# Side-chain swaps in a minibinder against an Actinomycetes carrier domain

The binder covers a largely helical surface on its target, a carrier domain-containing protein from Actinomycetes. Leucine, methionine, alanine, valine and isoleucine side chains form a nonpolar patch there, accompanied by acidic residues and lysines. The binder, a 65-residue minibinder, meets this surface with two helices and its N-terminal loop.

Target sequence: MADHRTAGVDLEDLRALLAEELELPVEEVTDEAHLKDDLDVDSLTAMEVAVQIEKKYRIKIDEAEIPNLTSLTAIHRLVTAKVGAT

Starting binder sequence: SFIRPAIRIFEDLQDQLRDAKNSPEAGSEEGRRRIRMLKIKLPRLVALIKEFIRKDIEDQLEQNN

The two are predicted to dock like this:
Amino acid sequence: MADHRTAGVDLEDLRALLAEELELPVEEVTDEAHLKDDLDVDSLTAMEVAVQIEKKYRIKIDEAEIPNLTSLTAIHRLVTAKVGAT
Amino acid sequence: SFIRPAIRIFEDLQDQLRDAKNSPEAGSEEGRRRIRMLKIKLPRLVALIKEFIRKDIEDQLEQNN
């Protein structure tokens, strides 16, 4: 794993965070699995996930961006962009 | 901040609870289970809203220093 600087956001670290928050096996959190449609994540849980992402990566997720948190890949893209902008 | 979307989710959960209580299935085991689940989610969301408000106030105070 890279050190704590801007070497990029580790996809597997993010997968582990999602799996823990959703209480799912890491194998079920595939790259393209849709949190709502495939993993049955409700709005309250999605918001709790967004809070944990903000804490881990020290970023701010705008209210307008919450609907874009649709899959591991989509979340990774958003987090990478946010980390790179700071 | 997440305050506005959290309030919208709270209003939706309140509507769902009202609908579940007024449903013909409210007295069934499935209906009672649904009502209990909604009653658990509401205080959990209230706790989140309180934390979001507290953090928003803290952030504003830090920016004004």

Each round makes one swap in the binder and compares the variant with the working design, the best so far. All structures and outcomes come from computational prediction of the interface, and none has been measured.

## Round 1: Phe52Ile

Phe52, in the binder's second helix, rests against target Met47 and Val51. Under Phe52Ile, the predicted affinity moves upward, and the swap is kept.

Ile52 holds on to Val51, while binder Leu48 takes up contact with Met47. Binder Arg44 gains a hydrogen bond to target Thr45, and binder Glu51 a salt bridge to target Lys55, although binder Pro5 leaves target Ile66. The smaller side chain may let its neighbours settle closer to the target.

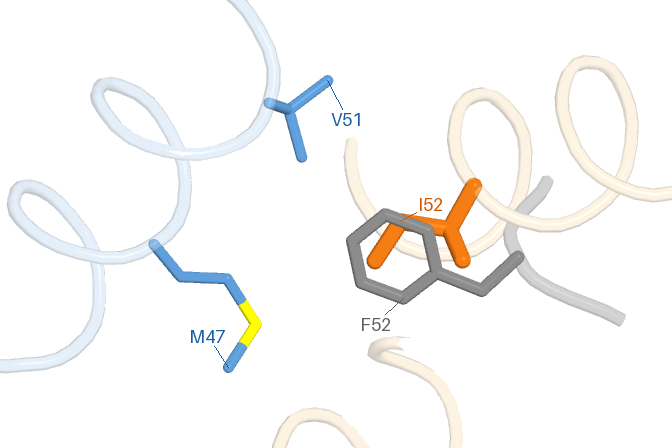
Phe52Ile, with the old side chain in gray, the new one in orange, and target Met47 and Val51 in blue. These views use one predicted model apiece and draw its polar contacts as dashes; only those that persist from model to model count as bonds in the text.

## Round 2: Phe2Asn

Phe2, in the binder's N-terminal loop, lies against target Ala50, Val51, Glu54, Ile61, Glu63 and Ile66. By the model's reckoning, the Phe2Asn variant is a weaker binder than the working design.

Asn2 touches target Met47 and hydrogen-bonds to the backbone of Ile61 and Glu63, and binder Ile52 loses Val51. The new hydrogen bonds probably do not repay the loss of nonpolar burial.

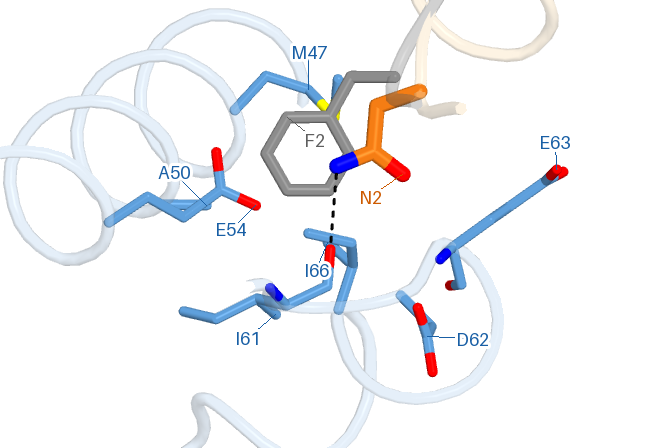
Phe2Asn among target Met47, Ala50, Glu54, Ile61, Asp62, Glu63 and Ile66.

## Round 3: Leu45Ala

Leu45, in the binder's second helix, sits against target Leu44. On this prediction, Leu45Ala would make binding much stronger, and the working design becomes Leu45Ala+Phe52Ile.

Ala45 only grazes Leu44, but Ile9 of the binder's first helix now reaches that residue. A likely reading is that leucine crowds the site, whereas a methyl group leaves room for the target side chain to nestle in.

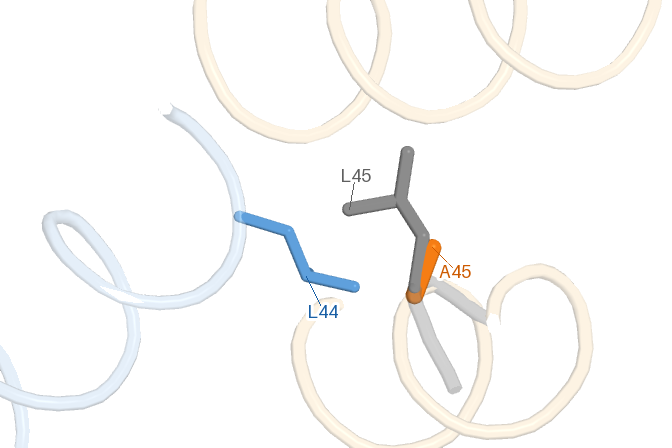
Leu45Ala beside target Leu44.

## Round 4: Ala45Ser

Binder Ala45 makes only glancing contact with target Leu44. Carrying Ala45Ser, the binder is expected to bind the target far less readily, so alanine stays.

Ser45 has no lasting contact with the target, and binder Leu48 loses target Val51. Because serine is close to alanine in size, polarity is the likelier cause: a hydroxyl is costly to shield from water without a hydrogen-bond partner.

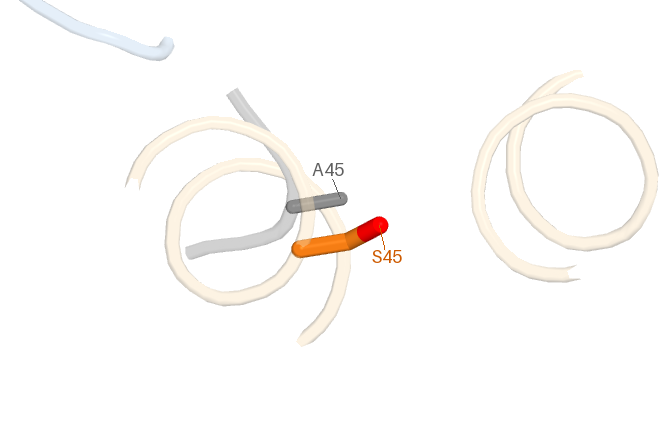
Ala45Ser, with the old binder overlaid on the new pose and no target residue near enough to draw.

## Round 5: Asp59Tyr

Asp59, late in the binder's second helix, forms a salt bridge with target Lys60. Toward this target, the Asp59Tyr variant is predicted to be about as good a binder as the working design, which keeps aspartate.

Tyr59 leans on Lys60, and binder Asp56 takes over the salt bridge. Binder Lys55 no longer sits near the like charge of Lys60, while binder Leu48 loses target Val51. These changes plausibly cancel.

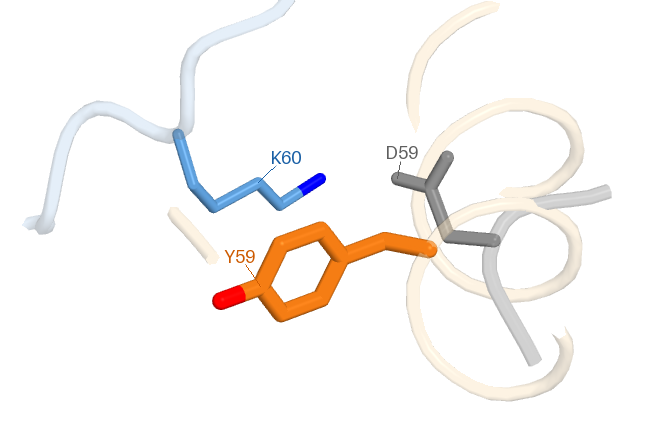
Asp59Tyr beside target Lys60.

## Round 6: Ser1Phe

Ser1, at the tip of the binder's loop, has no regular partner on the target. Under Ser1Phe, the computed affinity moves sharply downward, and the swap is dropped.

Phe1 lies against target Glu54, and binder Lys55 is no longer close to target Lys60. These contacts do not explain so large a loss.

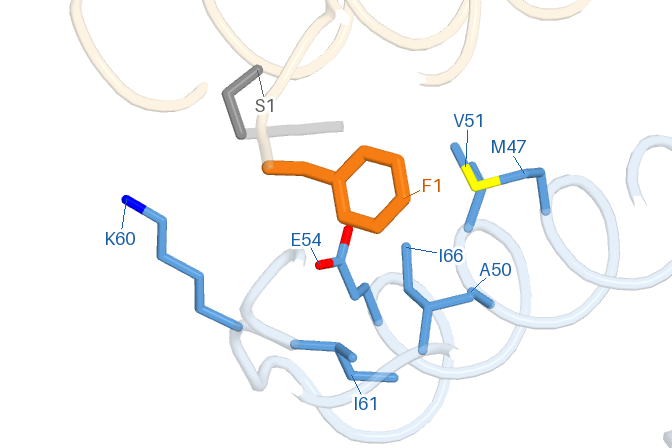
Ser1Phe with target Met47, Ala50, Val51, Glu54, Lys60, Ile61 and Ile66.

## Round 7: Phe2Arg

In the working design, binder Phe2 touches target Met47, Ala50, Val51, Glu54, Ile61 and Ile66. By the model's reckoning, the Phe2Arg variant is a far weaker binder, and it is set aside.

Arg2 finds no stable contact, and the binder adopts a different pose. A charged guanidinium group is probably too costly to bury in this mostly nonpolar site, even with a glutamate nearby.

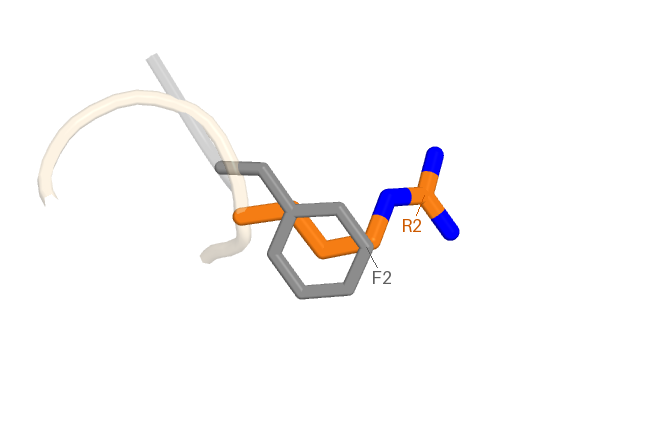
Phe2Arg, with the old binder superimposed on the new pose and no target residue within drawing range.

## Round 8: Glu51Ser

Glu51, in the binder's second helix, pairs with target Lys55 in a salt bridge. On this prediction, Glu51Ser would make binding weaker, so glutamate remains.

Ser51 merely brushes target Val51. Short and uncharged, it cannot replace the salt bridge, which suggests that this charge pair contributes to the interface.

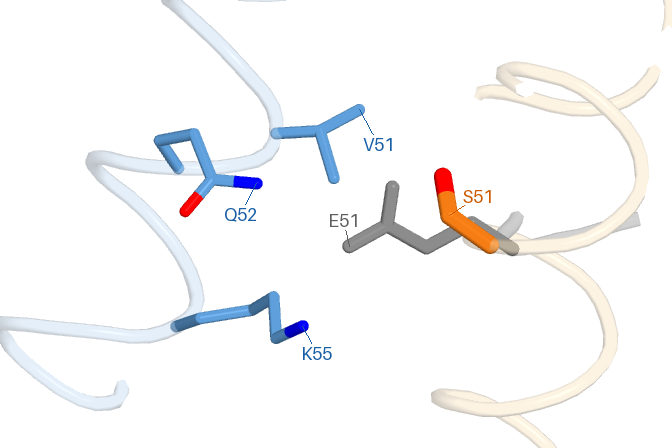
Glu51Ser near target Val51, Gln52 and Lys55.

## Round 9: Lys41Asn

Lys41, in the binder's second helix, makes a salt bridge with target Asp42 and lies along target Leu44. Carrying Lys41Asn, the binder is predicted to bind far less readily, and lysine is retained.

Asn41 keeps neither contact, and the pose changes. Lysine appears to do two jobs, offering its charged tip to the aspartate and its hydrocarbon stem to the leucine.

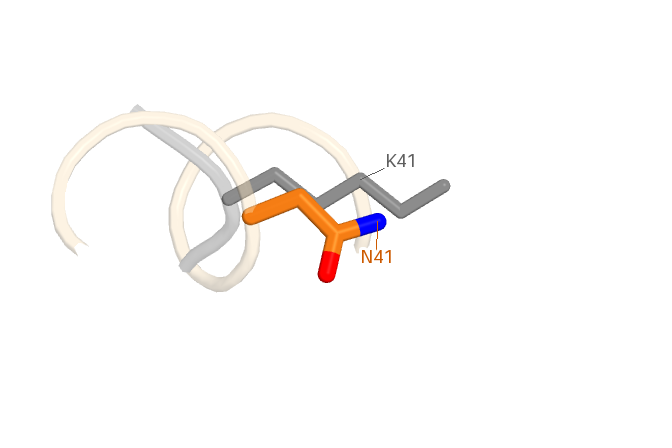
Lys41Asn, with the old binder laid over the new pose and no target residue close enough to show.

## Round 10: Asp59Glu

Binder Asp59 pairs with the positive charge of target Lys60. Toward this target, the Asp59Glu variant is modelled as about as good a binder as the working design, which stands.

Glu59 forms the same salt bridge. The flexible lysine can presumably accommodate an acid that is one methylene group longer.

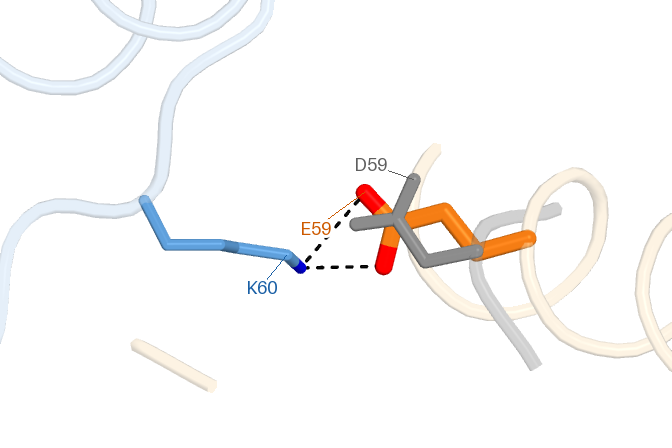
Asp59Glu beside target Lys60.

## Round 11: Lys41Leu

Binder Lys41 engages both Asp42 and Leu44 of the target. Under Lys41Leu, the predicted affinity moves steeply downward, and the swap is not kept.

Leu41 makes no consistent contact, and the binder sits differently. Leucine could in principle pack against Leu44, so the result suggests that nonpolar character alone is insufficient here.

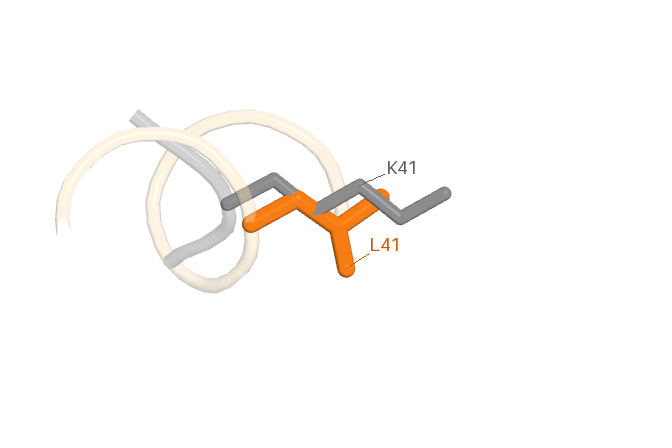
Lys41Leu, with the old binder overlaid on the new pose and the target too distant to draw.

## Round 12: Arg4Asn

Arg4, early in the binder's first helix, only skims target Glu63. By the model's reckoning, the Arg4Asn variant binds about as well as the working design, which keeps arginine.

Asn4 has no persistent target contact. Little seems to be at stake, probably because the salt bridge to Glu63 comes from binder Arg8.

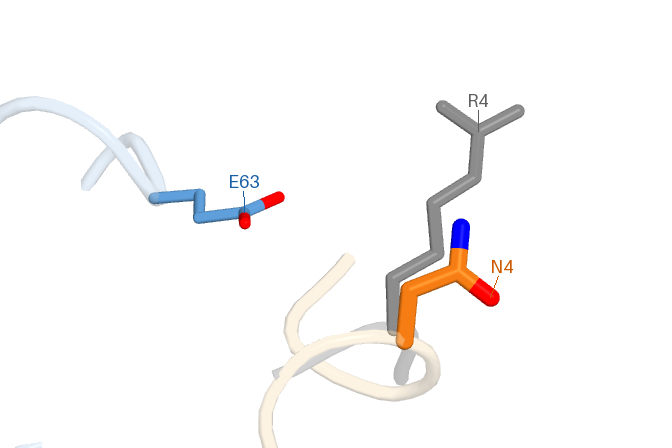
Arg4Asn near target Glu63.

## Round 13: Ala45Tyr

Binder Ala45 lies just within reach of target Leu44. On this prediction, Ala45Tyr would make binding much weaker, and alanine is retained.

Tyr45 gains no steady hold on the target. In the binder's first helix, Pro5 loses target Met47, and Ile9 loses target Ser43 and Leu44. The bulky ring may prop that helix away from the surface, consistent with the advantage of alanine over leucine.

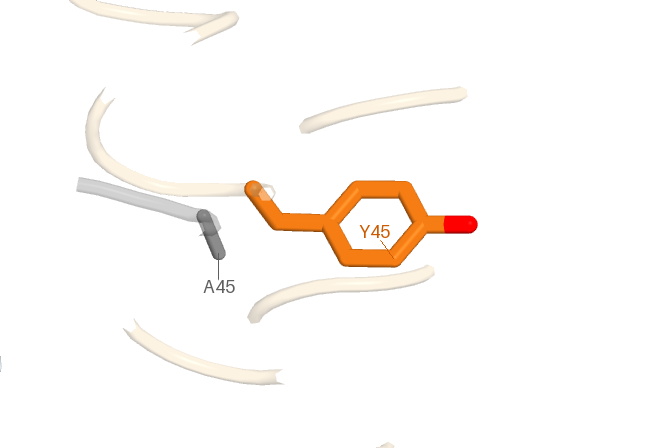
Ala45Tyr, with the old binder superimposed on the new pose and no target residue near enough to draw.

## Round 14: Lys41Thr

Binder Lys41 offers its amine to target Asp42 and its stem to target Leu44. Carrying Lys41Thr, the binder is expected to bind far less readily, and the working design is unchanged.

Thr41 has no stable partner, and the pose shifts again. Asparagine, leucine and threonine all lack both the charge and the reach of lysine, so these swaps cannot tell us which property matters more.

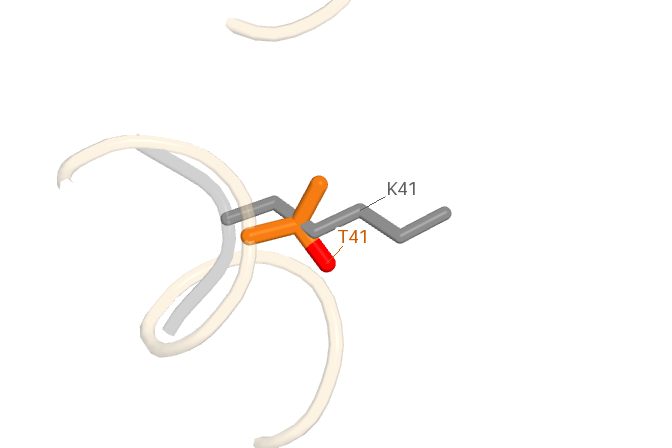
Lys41Thr, with the old binder laid over the new pose and no target residue within drawing range.

## Round 15: Ile52Trp

Binder Ile52 rests on target Val51. Toward this target, the Ile52Trp variant is predicted to be a far worse binder than the working design, so isoleucine stays.

Trp52 touches target Met47 and Val51, as phenylalanine does in the starting design. However, binder Phe2 loses target Val51 and Glu54, and binder Lys55 parts from target Lys55. A large ring here seems to win its own contact at the expense of others.

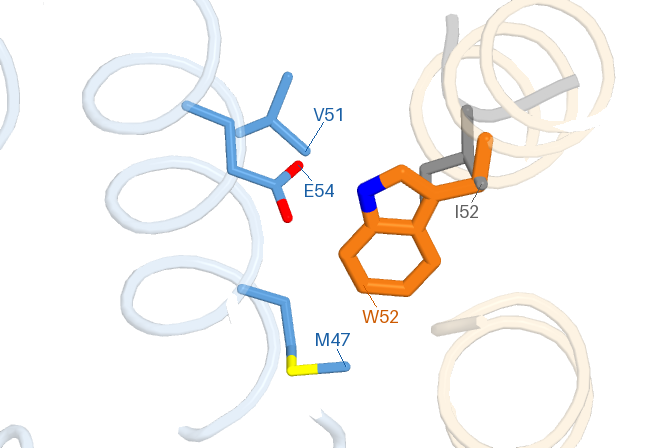
Ile52Trp with target Met47, Val51 and Glu54.

## Round 16: Phe2Leu

Binder Phe2 spreads across target Met47, Ala50, Val51, Glu54, Ile61 and Ile66. Under Phe2Leu, the predicted affinity moves upward, and the swap joins the working design.

Leu2 keeps Met47, Ala50, Glu54 and Ile66 but gives up Val51 and Ile61. The contacts alone do not explain the gain. Leucine preserves the nonpolar character that asparagine and arginine lack, and its branched shape may fit more comfortably than a flat ring.

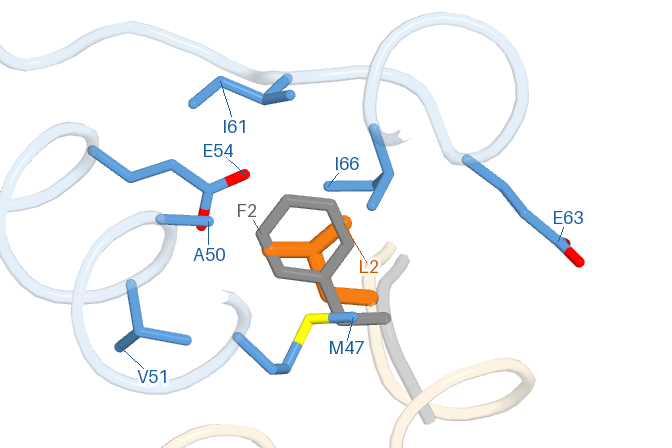
Phe2Leu among target Met47, Ala50, Val51, Glu54, Ile61, Glu63 and Ile66.

## Phe2Leu+Leu45Ala+Phe52Ile

The best design of the series is Phe2Leu+Leu45Ala+Phe52Ile. It is predicted to bind far better than the starting design, and its interface is modelled with confidence. Each retained swap replaces a nonpolar side chain with a smaller nonpolar one.

Final binder sequence: SLIRPAIRIFEDLQDQLRDAKNSPEAGSEEGRRRIRMLKIKLPRAVALIKEIIRKDIEDQLEQNN

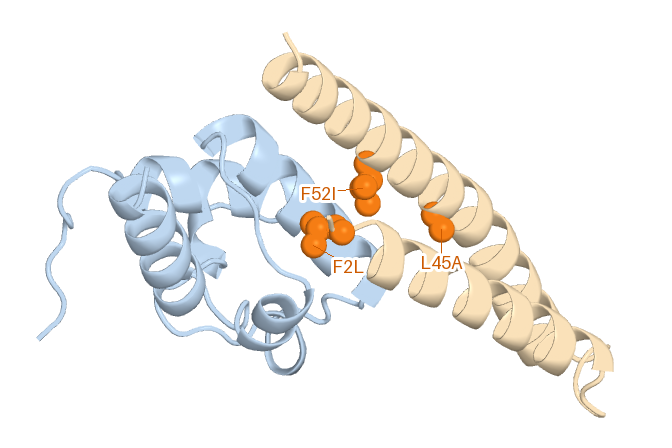
The whole final complex, with the target in pale blue, the binder in pale orange, and the side chains of Phe2Leu+Leu45Ala+Phe52Ile as orange spheres.

## What this target wants from a binder

The predictions favor nonpolar side chains of modest size over target Leu44, Met47, Ala50, Val51 and Ile66. Binder Leu2, Pro5, Ile9, Leu48 and Ile52 cover this patch, while position 45 does best with alanine, which is both small and nonpolar.

Around the patch, the predictions favor complementary charges. Binder Lys41, facing target Asp42, tolerates none of the replacements tried, and binder Glu51 is worth keeping opposite target Lys55. Binder Arg8, Arg44 and Lys55 form salt bridges with target Glu63, Glu48 and Glu54 respectively, although no swap tests them. Binder positions 4 and 59 accept the swaps tried with little predicted effect.

The changes to avoid in the binder, on these predictions, are a polar or charged residue at position 2, a hydroxyl or a bulky group at 45, an aromatic ring at 52, phenylalanine at 1, and loss of the long, charged side chains at 41 and 51.